# A nanobody against the helical face of an Amborella protein

The surface covered by this nanobody was formed mostly by helices, with aliphatic, aromatic and polar side chains lying close together. It belonged to a bifunctional inhibitor/plant lipid transfer protein/seed storage helical domain-containing protein from Amborella trichopoda.

Target sequence: MKIPYFSVLLSFVLLVSSGLPSANGACDISTLTPCGSAFYNSQPPTPTCCSRLLDQQSCYCQYLKDPRYSGIINSPNGKSILRACKVPIPRC

Starting nanobody: QVQLQESGGGLVQPGGSLRLSCAASGSGIIRLTRGWYRQTPGNQRELVATILSGGSTNYADSLKGRFTISRENAENTVYLQMNSLKPEDTAIYYCKYEVLRAGSGPRDYWGQGTQVTVSS

Computed backbone of the complex, before any changes:
């Protein structure tokens, strides 16, 4: 009798589903918010900013086609940050 | 903390002009759509103009041709040029920024407002 309850307790491993990873390739410009000081205040990009820019580089042509977002990437500061982080300037 | 500061309001005669400005402060954010709204007592705020980060603009139909929205290259400041002002333009003018922060959808932030009075 106690062995079944003991086995059931061992089955209560927390399913901490690391929530299903967003599909890689989903474009989410809010991931670039660590770059705000570089975009708007001409500050050098932080390592976090550069990492996010690299992670999102497949999204840049999508961003450039959207009038809400295009001015962020295509601005003088946006281009400068891409160069500083060694992220290729997209050709679309 | 996102903070918006309007300036440039005041008293002007009919036919005159004013230029409003709105500066935003804050870090760790992305600024998207920006705009100007106005409000008279007892009424809801109404759209005047919006501008997207890519530069596309939209205006209330009745104001087209008299008002121009623009922005600085760094996108921290947005302007409203108001020409050929009429008494009907008397209102409190508010700037609004649509802002992205990490881990959330867009949120709207409003300035405190600046009074524009057009009277003879």
């Amino acid at each position: 009798m106690k062995i079944p309850y003991f086995s059931v307790l061992l089955s209560f491993v927390l399913l901490v589903s690391s929530g299903l990873p967003s599909a890689n390739g989903a474009c989410d410009i809010s991931t670039l918010t660590p770059c705000g000081s570089a975009f708007y205040n001409s500050q050098p990009p932080t390592p976090t900013c550069c990492s996010r820019l690299l992670d999102q580089q497949s999204c840049y042509c999508q961003y450039l086609k959207d009038p809400r977002y295009s001015g962020i990437i295509n601005s003088p500061n946006g281009k400068s940050i891409l160069r500083a982080c060694k992220v290729p300037i997209p050709r679309c | 903390q996102v903070q918006l500061q309007e300036s440039g309001g005041g008293l002007v005669q009919p036919g005159g002009s004013l230029r409003l400005s709105c500066a935003a402060s804050g870090s760790g954010i992305i600024r998207l759509t920006r705009g100007w709204y106005r409000q008279t007592p007892g009424n809801q705020r109404e759209l005047v103009a919006t501008i997207l980060s890519g530069g596309s603009t939209n205006y209330a139909d009745s104001l087209k041709g008299r008002f121009t929205i623009s922005r600085e290259n760094a996108e921290n400041t947005v302007y409203l040029q108001m020409n050929s002002l009429k008494p009907e333009d008397t209102a409190i003018y508010y700037c609004k920024y649509e802002v992205l922060r990490a881990g959330s959808g867009p949120r709207d932030y409003w300035g405190q407002g600046t009074q524009v009075t057009v009277s003879s």

All structures and outcomes were predicted computationally, and none was verified by experiment. Each mutant was made from, and compared with, the best design up to that point, called the reference. Substitutions always refer to the nanobody, and numbering runs sequentially along each chain rather than by an antibody scheme.

## The three binding loops

Leu32→Phe, in CDR1, came out behind in the prediction. Neither the starting design nor this mutant could be placed reliably on the target, so no contact could account for the effect of the ring.

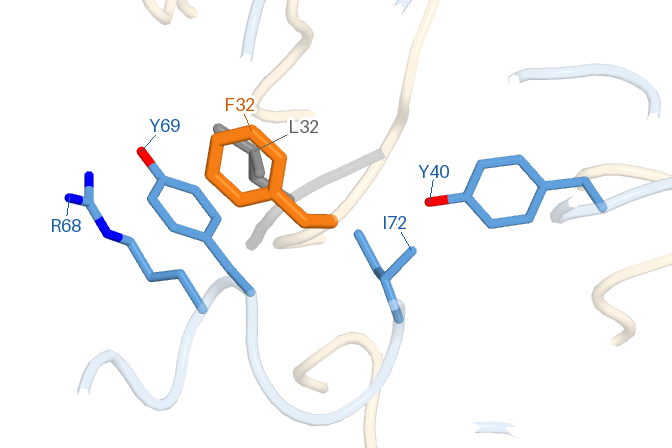
Leu32→Phe with target Tyr40, Arg68, Tyr69 and Ile72; close-ups show old side chains in gray, new ones in orange and target residues in blue. Each close-up shows one of several predicted models, with close polar atoms joined by dashes; some don't hold up in repeat predictions, and the text doesn't count them.

With Ile29→Arg + Leu52→Asn + Leu100→Phe + Pro106→Leu, spread over all three loops, computed binding went down. The binding mode remained uncertain, and no substitution could be singled out.

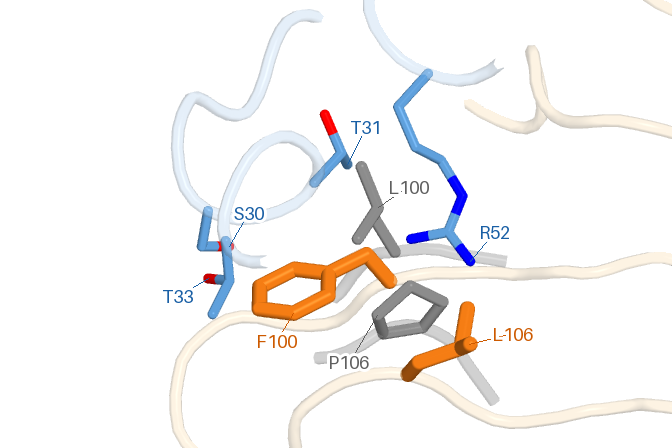
Leu100→Phe and Pro106→Leu, superimposed, with target Ser30, Thr31, Thr33 and Arg52.

Ile30→Thr, in CDR1, was expected to reduce affinity. Threonine keeps the branched shape but is smaller and more polar. Lost hydrophobic surface was a possible cause, though no dependable pose supported it.

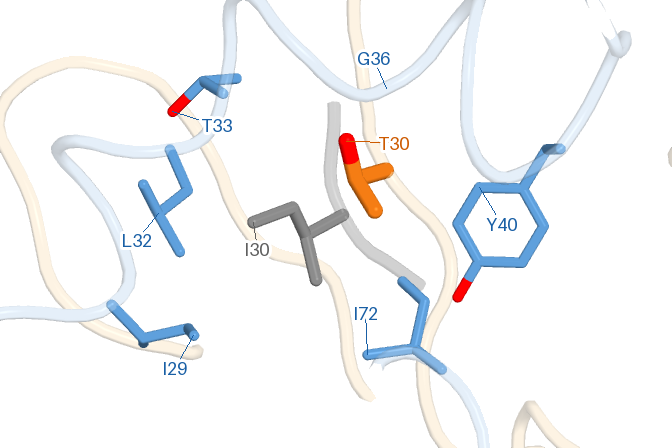
Ile30→Thr with target Ile29, Leu32, Thr33, Gly36, Tyr40 and Ile72.

The predicted effect of Thr33→Ile + Leu52→Ile was negative. These substitutions removed a hydroxyl from CDR1 and moved a side-chain branch in CDR2, and the complex stayed poorly defined.

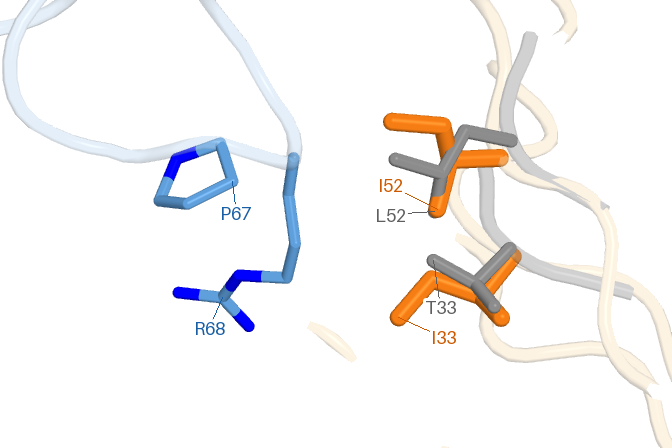
Thr33→Ile and Leu52→Ile, superimposed, with target Pro67 and Arg68.

Leu52→Ile alone left computed binding about the same, and the starting design remained the reference. The isoleucine was modelled against target Pro67. Its neutrality suggested that Thr33→Ile, alone or in combination, had caused the preceding loss.

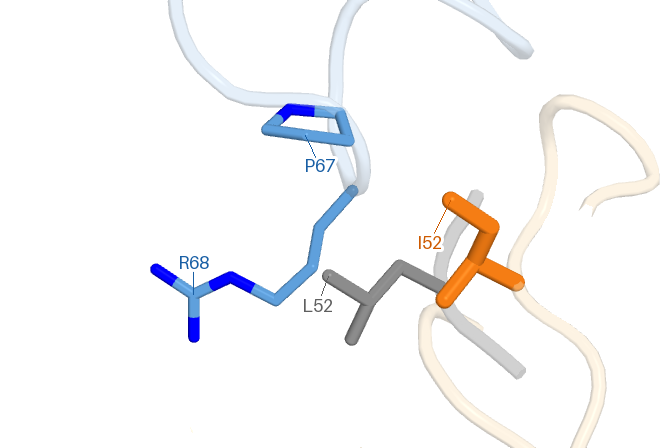
Leu52→Ile with target Pro67 and Arg68.

## CDR2 and the neighbouring loops

Gly54→Tyr + Leu100→Ile came out ahead in the prediction and became the reference. The nanobody now had a credible position, with Tyr54 of CDR2 lying against target Gly71 and Ser75, and Ile100 of CDR3 against target Ile29, Ser30 and Tyr69. A ring can approach a helix closely at a glycine, which may have helped, but this mutant did not separate the substitutions.

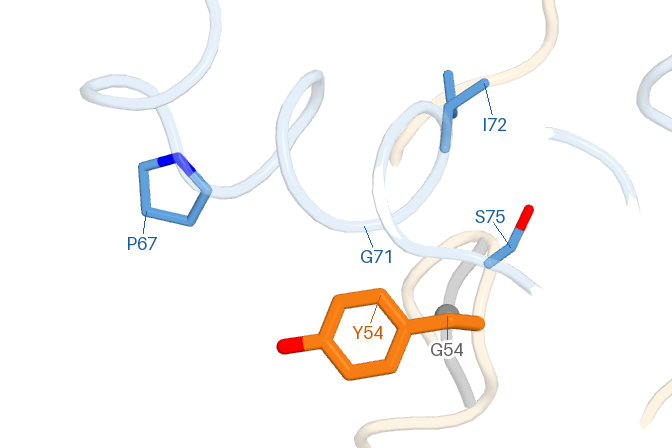
Gly54→Tyr, superimposed, with target Pro67, Gly71, Ile72 and Ser75.

Computed binding fell sharply with Thr33→Ser + Tyr54→Lys + Gly103→Ser + Ser104→Lys. The pose became unreliable. The mutant had given up the Tyr54 ring and altered Gly103, whose backbone had hydrogen-bonded to target Ser30; either could have mattered. Thr33 and Ser104 had made only marginal contacts.

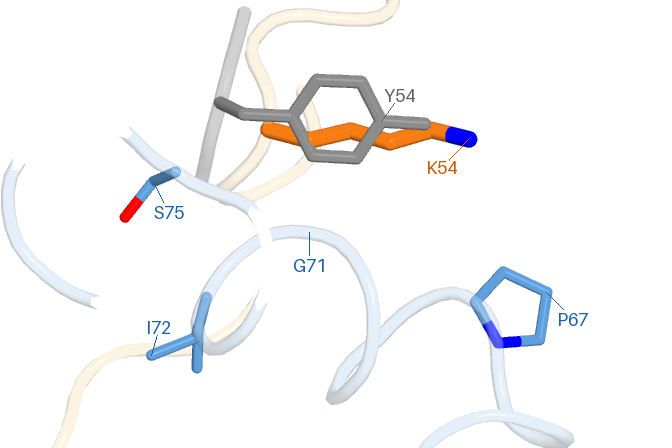
Tyr54→Lys, superimposed, with target Pro67, Gly71, Ile72 and Ser75.

## CDR1 and its partners in CDR3

Gly28→Leu made no real difference to the prediction and was not retained. The glycine had grazed target Thr33, whereas the leucine rested on target Pro34. An added nonpolar contact was evidently not sufficient for a gain here.

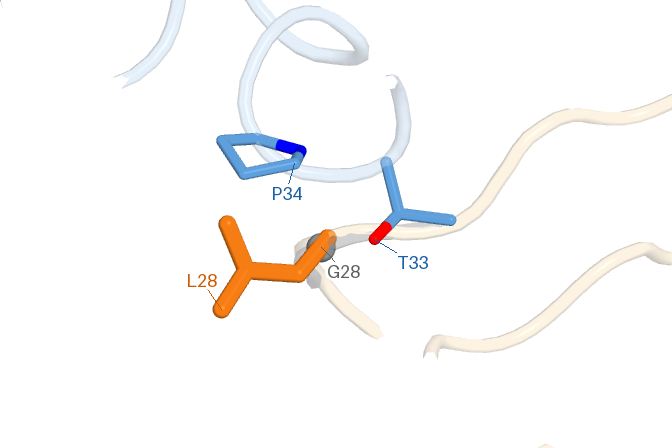
Gly28→Leu with target Thr33 and Pro34.

Leu32→Asp + Pro106→Trp was expected to reduce affinity greatly, and the model no longer settled on a binding mode. Leu32 had nestled against target Arg68 and Tyr69, which Pro106 only skimmed. The cost of burying a carboxylate, or crowding by tryptophan, may have outweighed any attraction between aspartate and the target arginine.

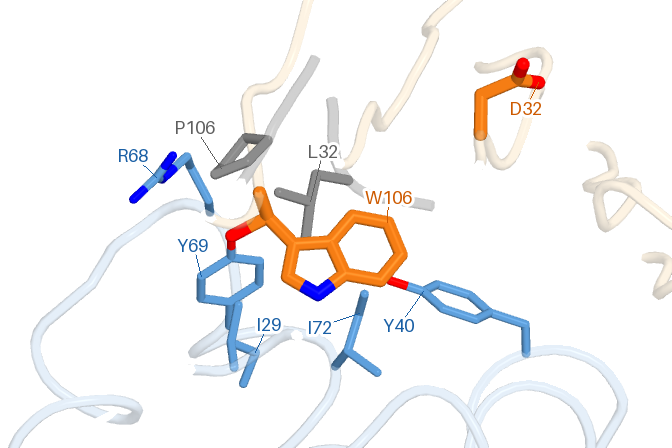
Leu32→Asp and Pro106→Trp with target Ile29, Tyr40, Arg68, Tyr69 and Ile72.

For Arg31→Val the predicted effect was positive, and valine was carried forward. Both residues hydrogen-bonded to target Tyr40 through their backbone, so the contacts did not explain the gain. A β-branched residue may have steadied CDR1, or shedding a positive charge may have suited a surface bearing arginines.

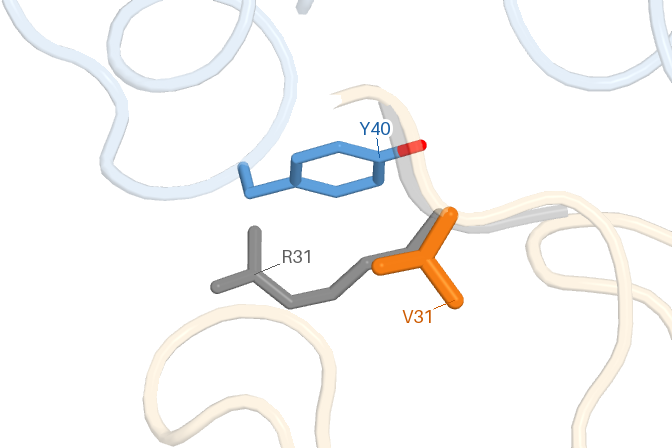
Arg31→Val with target Tyr40.

Gly28→Ser + Leu32→Val came out behind in the prediction. Ser28 merely brushed target Thr33 and Pro34, while the shorter Val32 kept target Arg68 but no longer reached Tyr69. Nanobody Ile30 gained contact with target Ile29, but Glu98 lost its salt bridge to target Arg68. Leucine's reach may have helped to organize this corner.

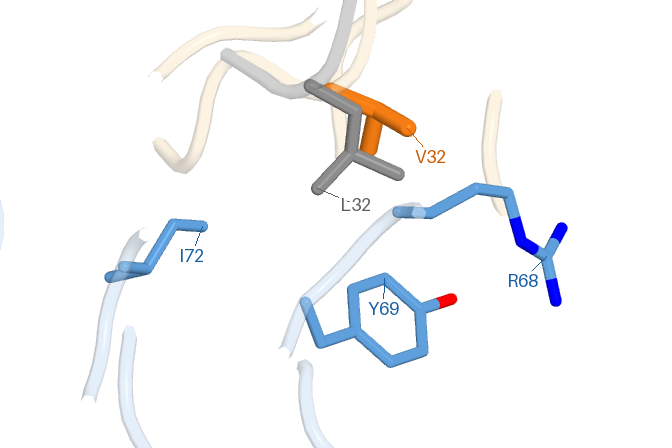
Leu32→Val with target Arg68, Tyr69 and Ile72.

Gly28→Arg + Arg101→Pro lowered computed binding. Both positions kept their faint contacts, with target Thr33 and, for position 101, Ser30 too. However, the backbone hydrogen bond from nanobody Gly103 to target Ser30 disappeared, perhaps because proline constrained the tip of CDR3.

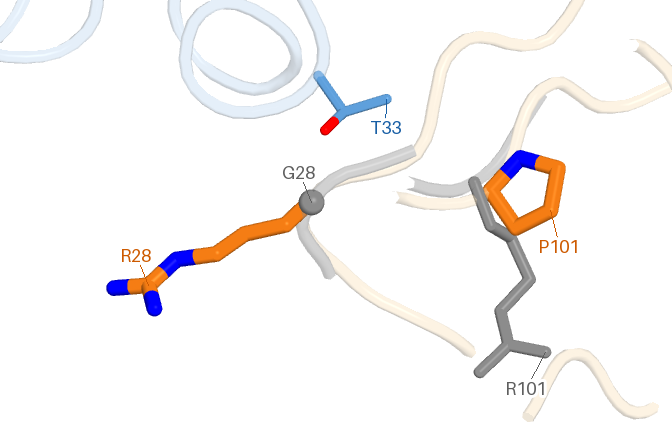
Gly28→Arg and Arg101→Pro with target Thr33.

## Around target Tyr40 and Arg68

Arg34→Met + Ser53→Pro + Ala102→Leu + Ser104→Tyr was expected to enhance affinity, and all four entered the reference. Pro53 sat firmly against target Tyr40 and Ile72, which serine had hardly reached, a plausible match of nonpolar surfaces. Met34, like the arginine, made no consistent contact, and Leu102 and Tyr104 touched the target only lightly.

Nanobody Ile30 also shifted from target Leu32 to Gly36 and Tyr40, and Ile100 from target Tyr69 to Thr33. The gain could not be assigned to any single substitution.

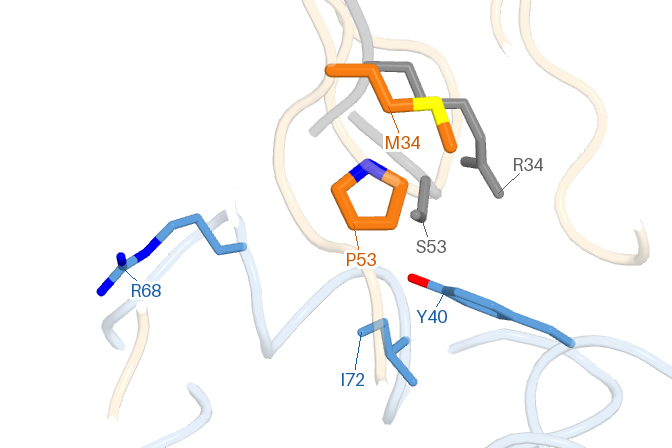
Ser53→Pro and Arg34→Met with target Tyr40, Arg68 and Ile72.

Tyr54→Asp came out far behind in the prediction. In the reference, the tyrosine had hydrogen-bonded to the backbone of target Phe39 while contacting Tyr40, Gly71, Ile72 and Ser75. With a short, charged aspartate in its place, no trustworthy pose remained, suggesting that the ring served as an anchor.

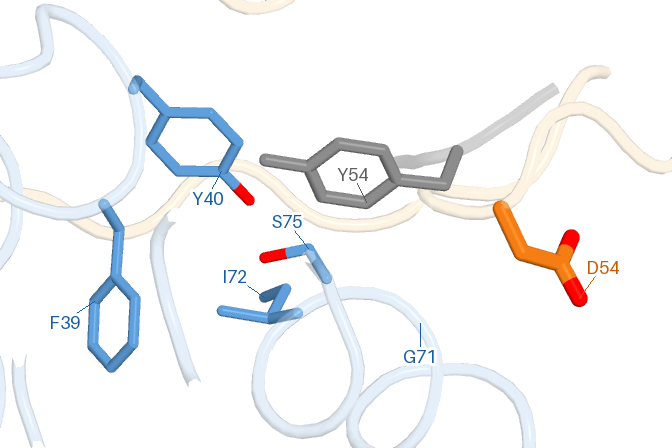
Tyr54→Asp with target Phe39, Tyr40, Gly71, Ile72 and Ser75.

The predicted effect of Glu98→Tyr + Leu102→Gln, both in CDR3, was strongly negative. Tyr98 still lay against target Arg68, but a hydrogen bond replaced the salt bridge, while Gln102 remained peripheral. Nanobody Leu32, Leu52 and Pro53 lost their hold on target Arg68, Pro67 and Ile72, respectively. New contacts with target Phe39 and Tyr69 did not compensate. The charge pair may have helped to seat the neighbouring loops.

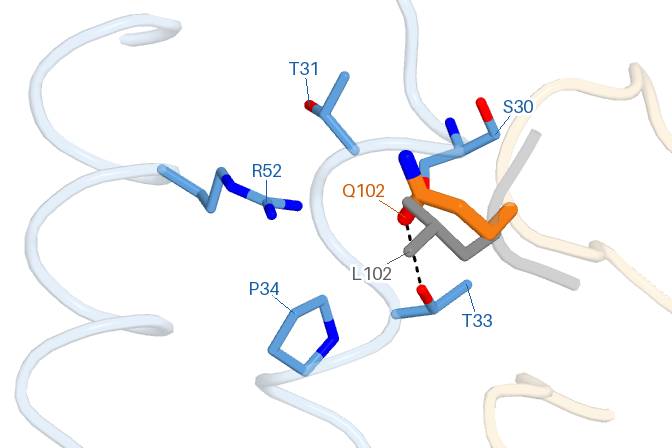
Leu102→Gln with target Ser30, Thr31, Thr33, Pro34 and Arg52.

Computed binding dropped steeply with Thr33→Gly + Pro53→Gly. Position 33 lost its slight contact with target Arg68, and Gly53 left target Ile72 and only grazed Tyr40. Nanobody Leu52 parted from target Pro67, and Tyr54 from target Tyr40. CDR1 rearranged and found new contacts, including a backbone hydrogen bond from Gly28 to target Thr33. The glycines probably cost both packing surface and loop rigidity.

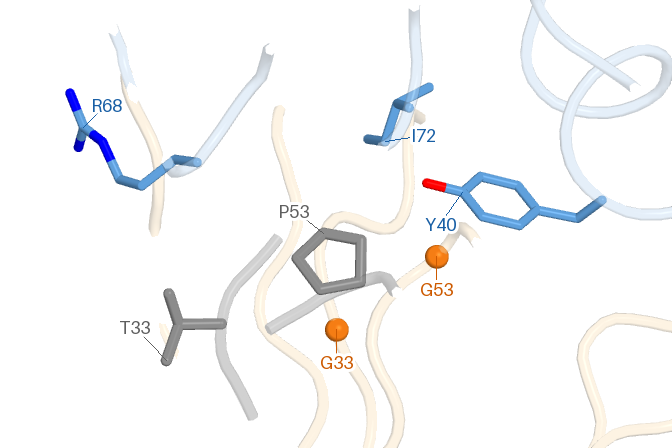
Pro53→Gly and Thr33→Gly with target Tyr40, Arg68 and Ile72.

## CDR3 along the target helices

Arg101→Leu was expected to reduce affinity. Both side chains only skirted target Ser30 and Thr33, and the backbone of framework Ala74 even gained a hydrogen bond to target Asn41. The contacts left the loss unexplained.

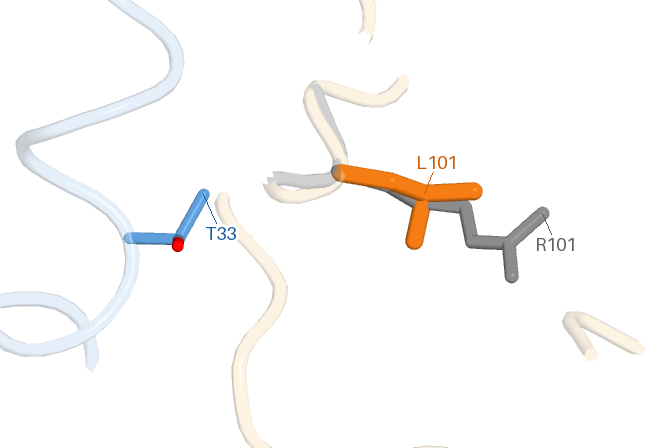
Arg101→Leu with target Thr33.

Gly28→Pro + Glu98→Leu fell far behind in the prediction, and its placement became uncertain. Leucine could not reproduce the salt bridge to target Arg68, so the result agreed with the earlier loss of Glu98. Proline may also have distorted CDR1, although Gly28 itself had scarcely met target Thr33.

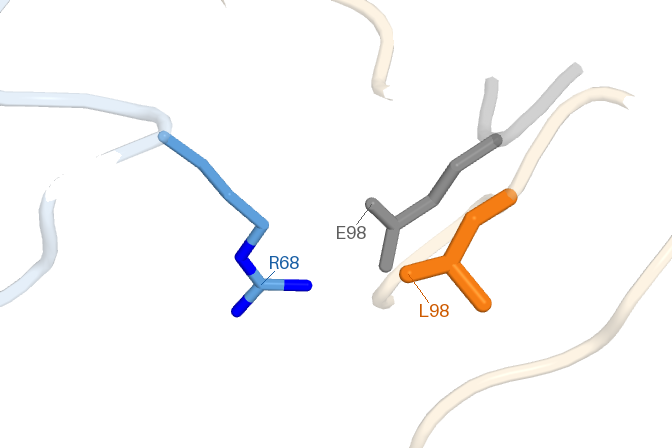
Glu98→Leu, superimposed, with target Arg68.

With Ile100→Leu, computed binding went up, and the mutant became the reference. The restored leucine covered the same target residues, Ile29, Ser30 and Thr33, perhaps with a better fit. The hydrogen bond from nanobody Ala74 to target Asn41 appeared again, but it had also accompanied the unfavorable Arg101→Leu. This reversal suggested that Tyr54 had driven the earlier joint gain, although the background had since changed.

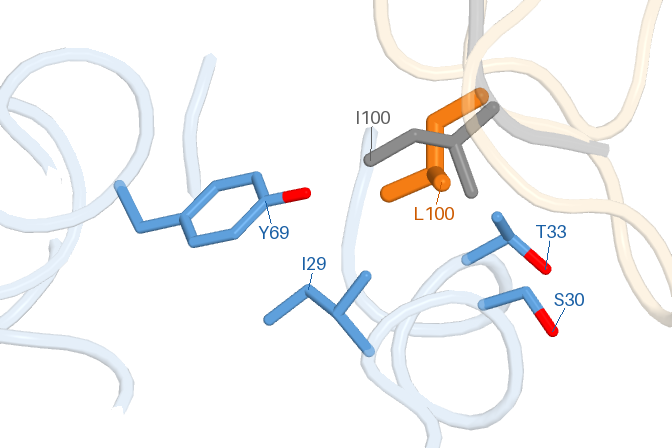
Ile100→Leu with target Ile29, Ser30, Thr33 and Tyr69.

## The assembled interface

This last mutant was the best overall, with a confidently modelled interface and predicted binding far above that of the start. It carried Arg31→Val + Arg34→Met + Ser53→Pro + Gly54→Tyr + Ala102→Leu + Ser104→Tyr.

Final nanobody: QVQLQESGGGLVQPGGSLRLSCAASGSGIIVLTMGWYRQTPGNQRELVATILPYGSTNYADSLKGRFTISRENAENTVYLQMNSLKPEDTAIYYCKYEVLRLGYGPRDYWGQGTQVTVSS

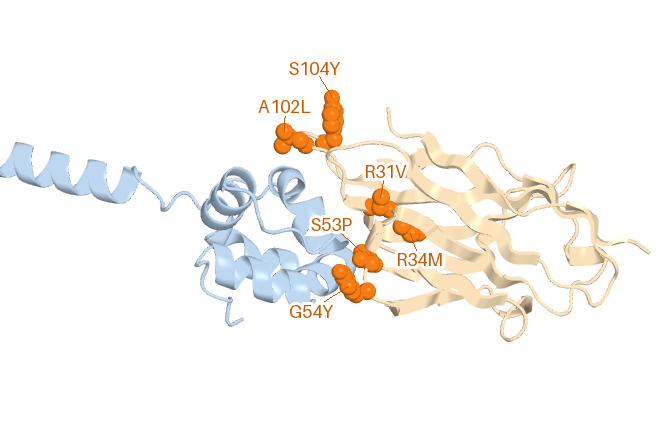
The final complex, with the target in pale blue, the nanobody in pale orange and side chains that differ from the start as orange spheres.

The predictions favored a tyrosine at nanobody position 54, spanning target Tyr40, Gly71, Ile72 and Ser75 and hydrogen-bonding to the Phe39 backbone. Beside it, compact nonpolar residues suited CDR2, with Pro53 against target Arg68 and Ile72 and Leu52 against Pro67. Target Arg68 appeared to want both an acidic partner, Glu98, and a nonpolar neighbour, Leu32, long enough to reach target Tyr69.

Aliphatic Ile30 and Leu100 covered the target between Ile29 and Tyr40. Backbone hydrogen bonds from Val31, Gly103 and Ala74 reached target Tyr40, Ser30 and Asn41, respectively, and framework Asn73 also leaned on target Tyr40.

The predictions argued against charge at position 54, phenylalanine at 32, threonine at 30 and leucine at 101. On the less direct evidence of combined substitutions, they also disfavored removing Glu98, shortening or charging Leu32, and introducing glycine at 33 and 53.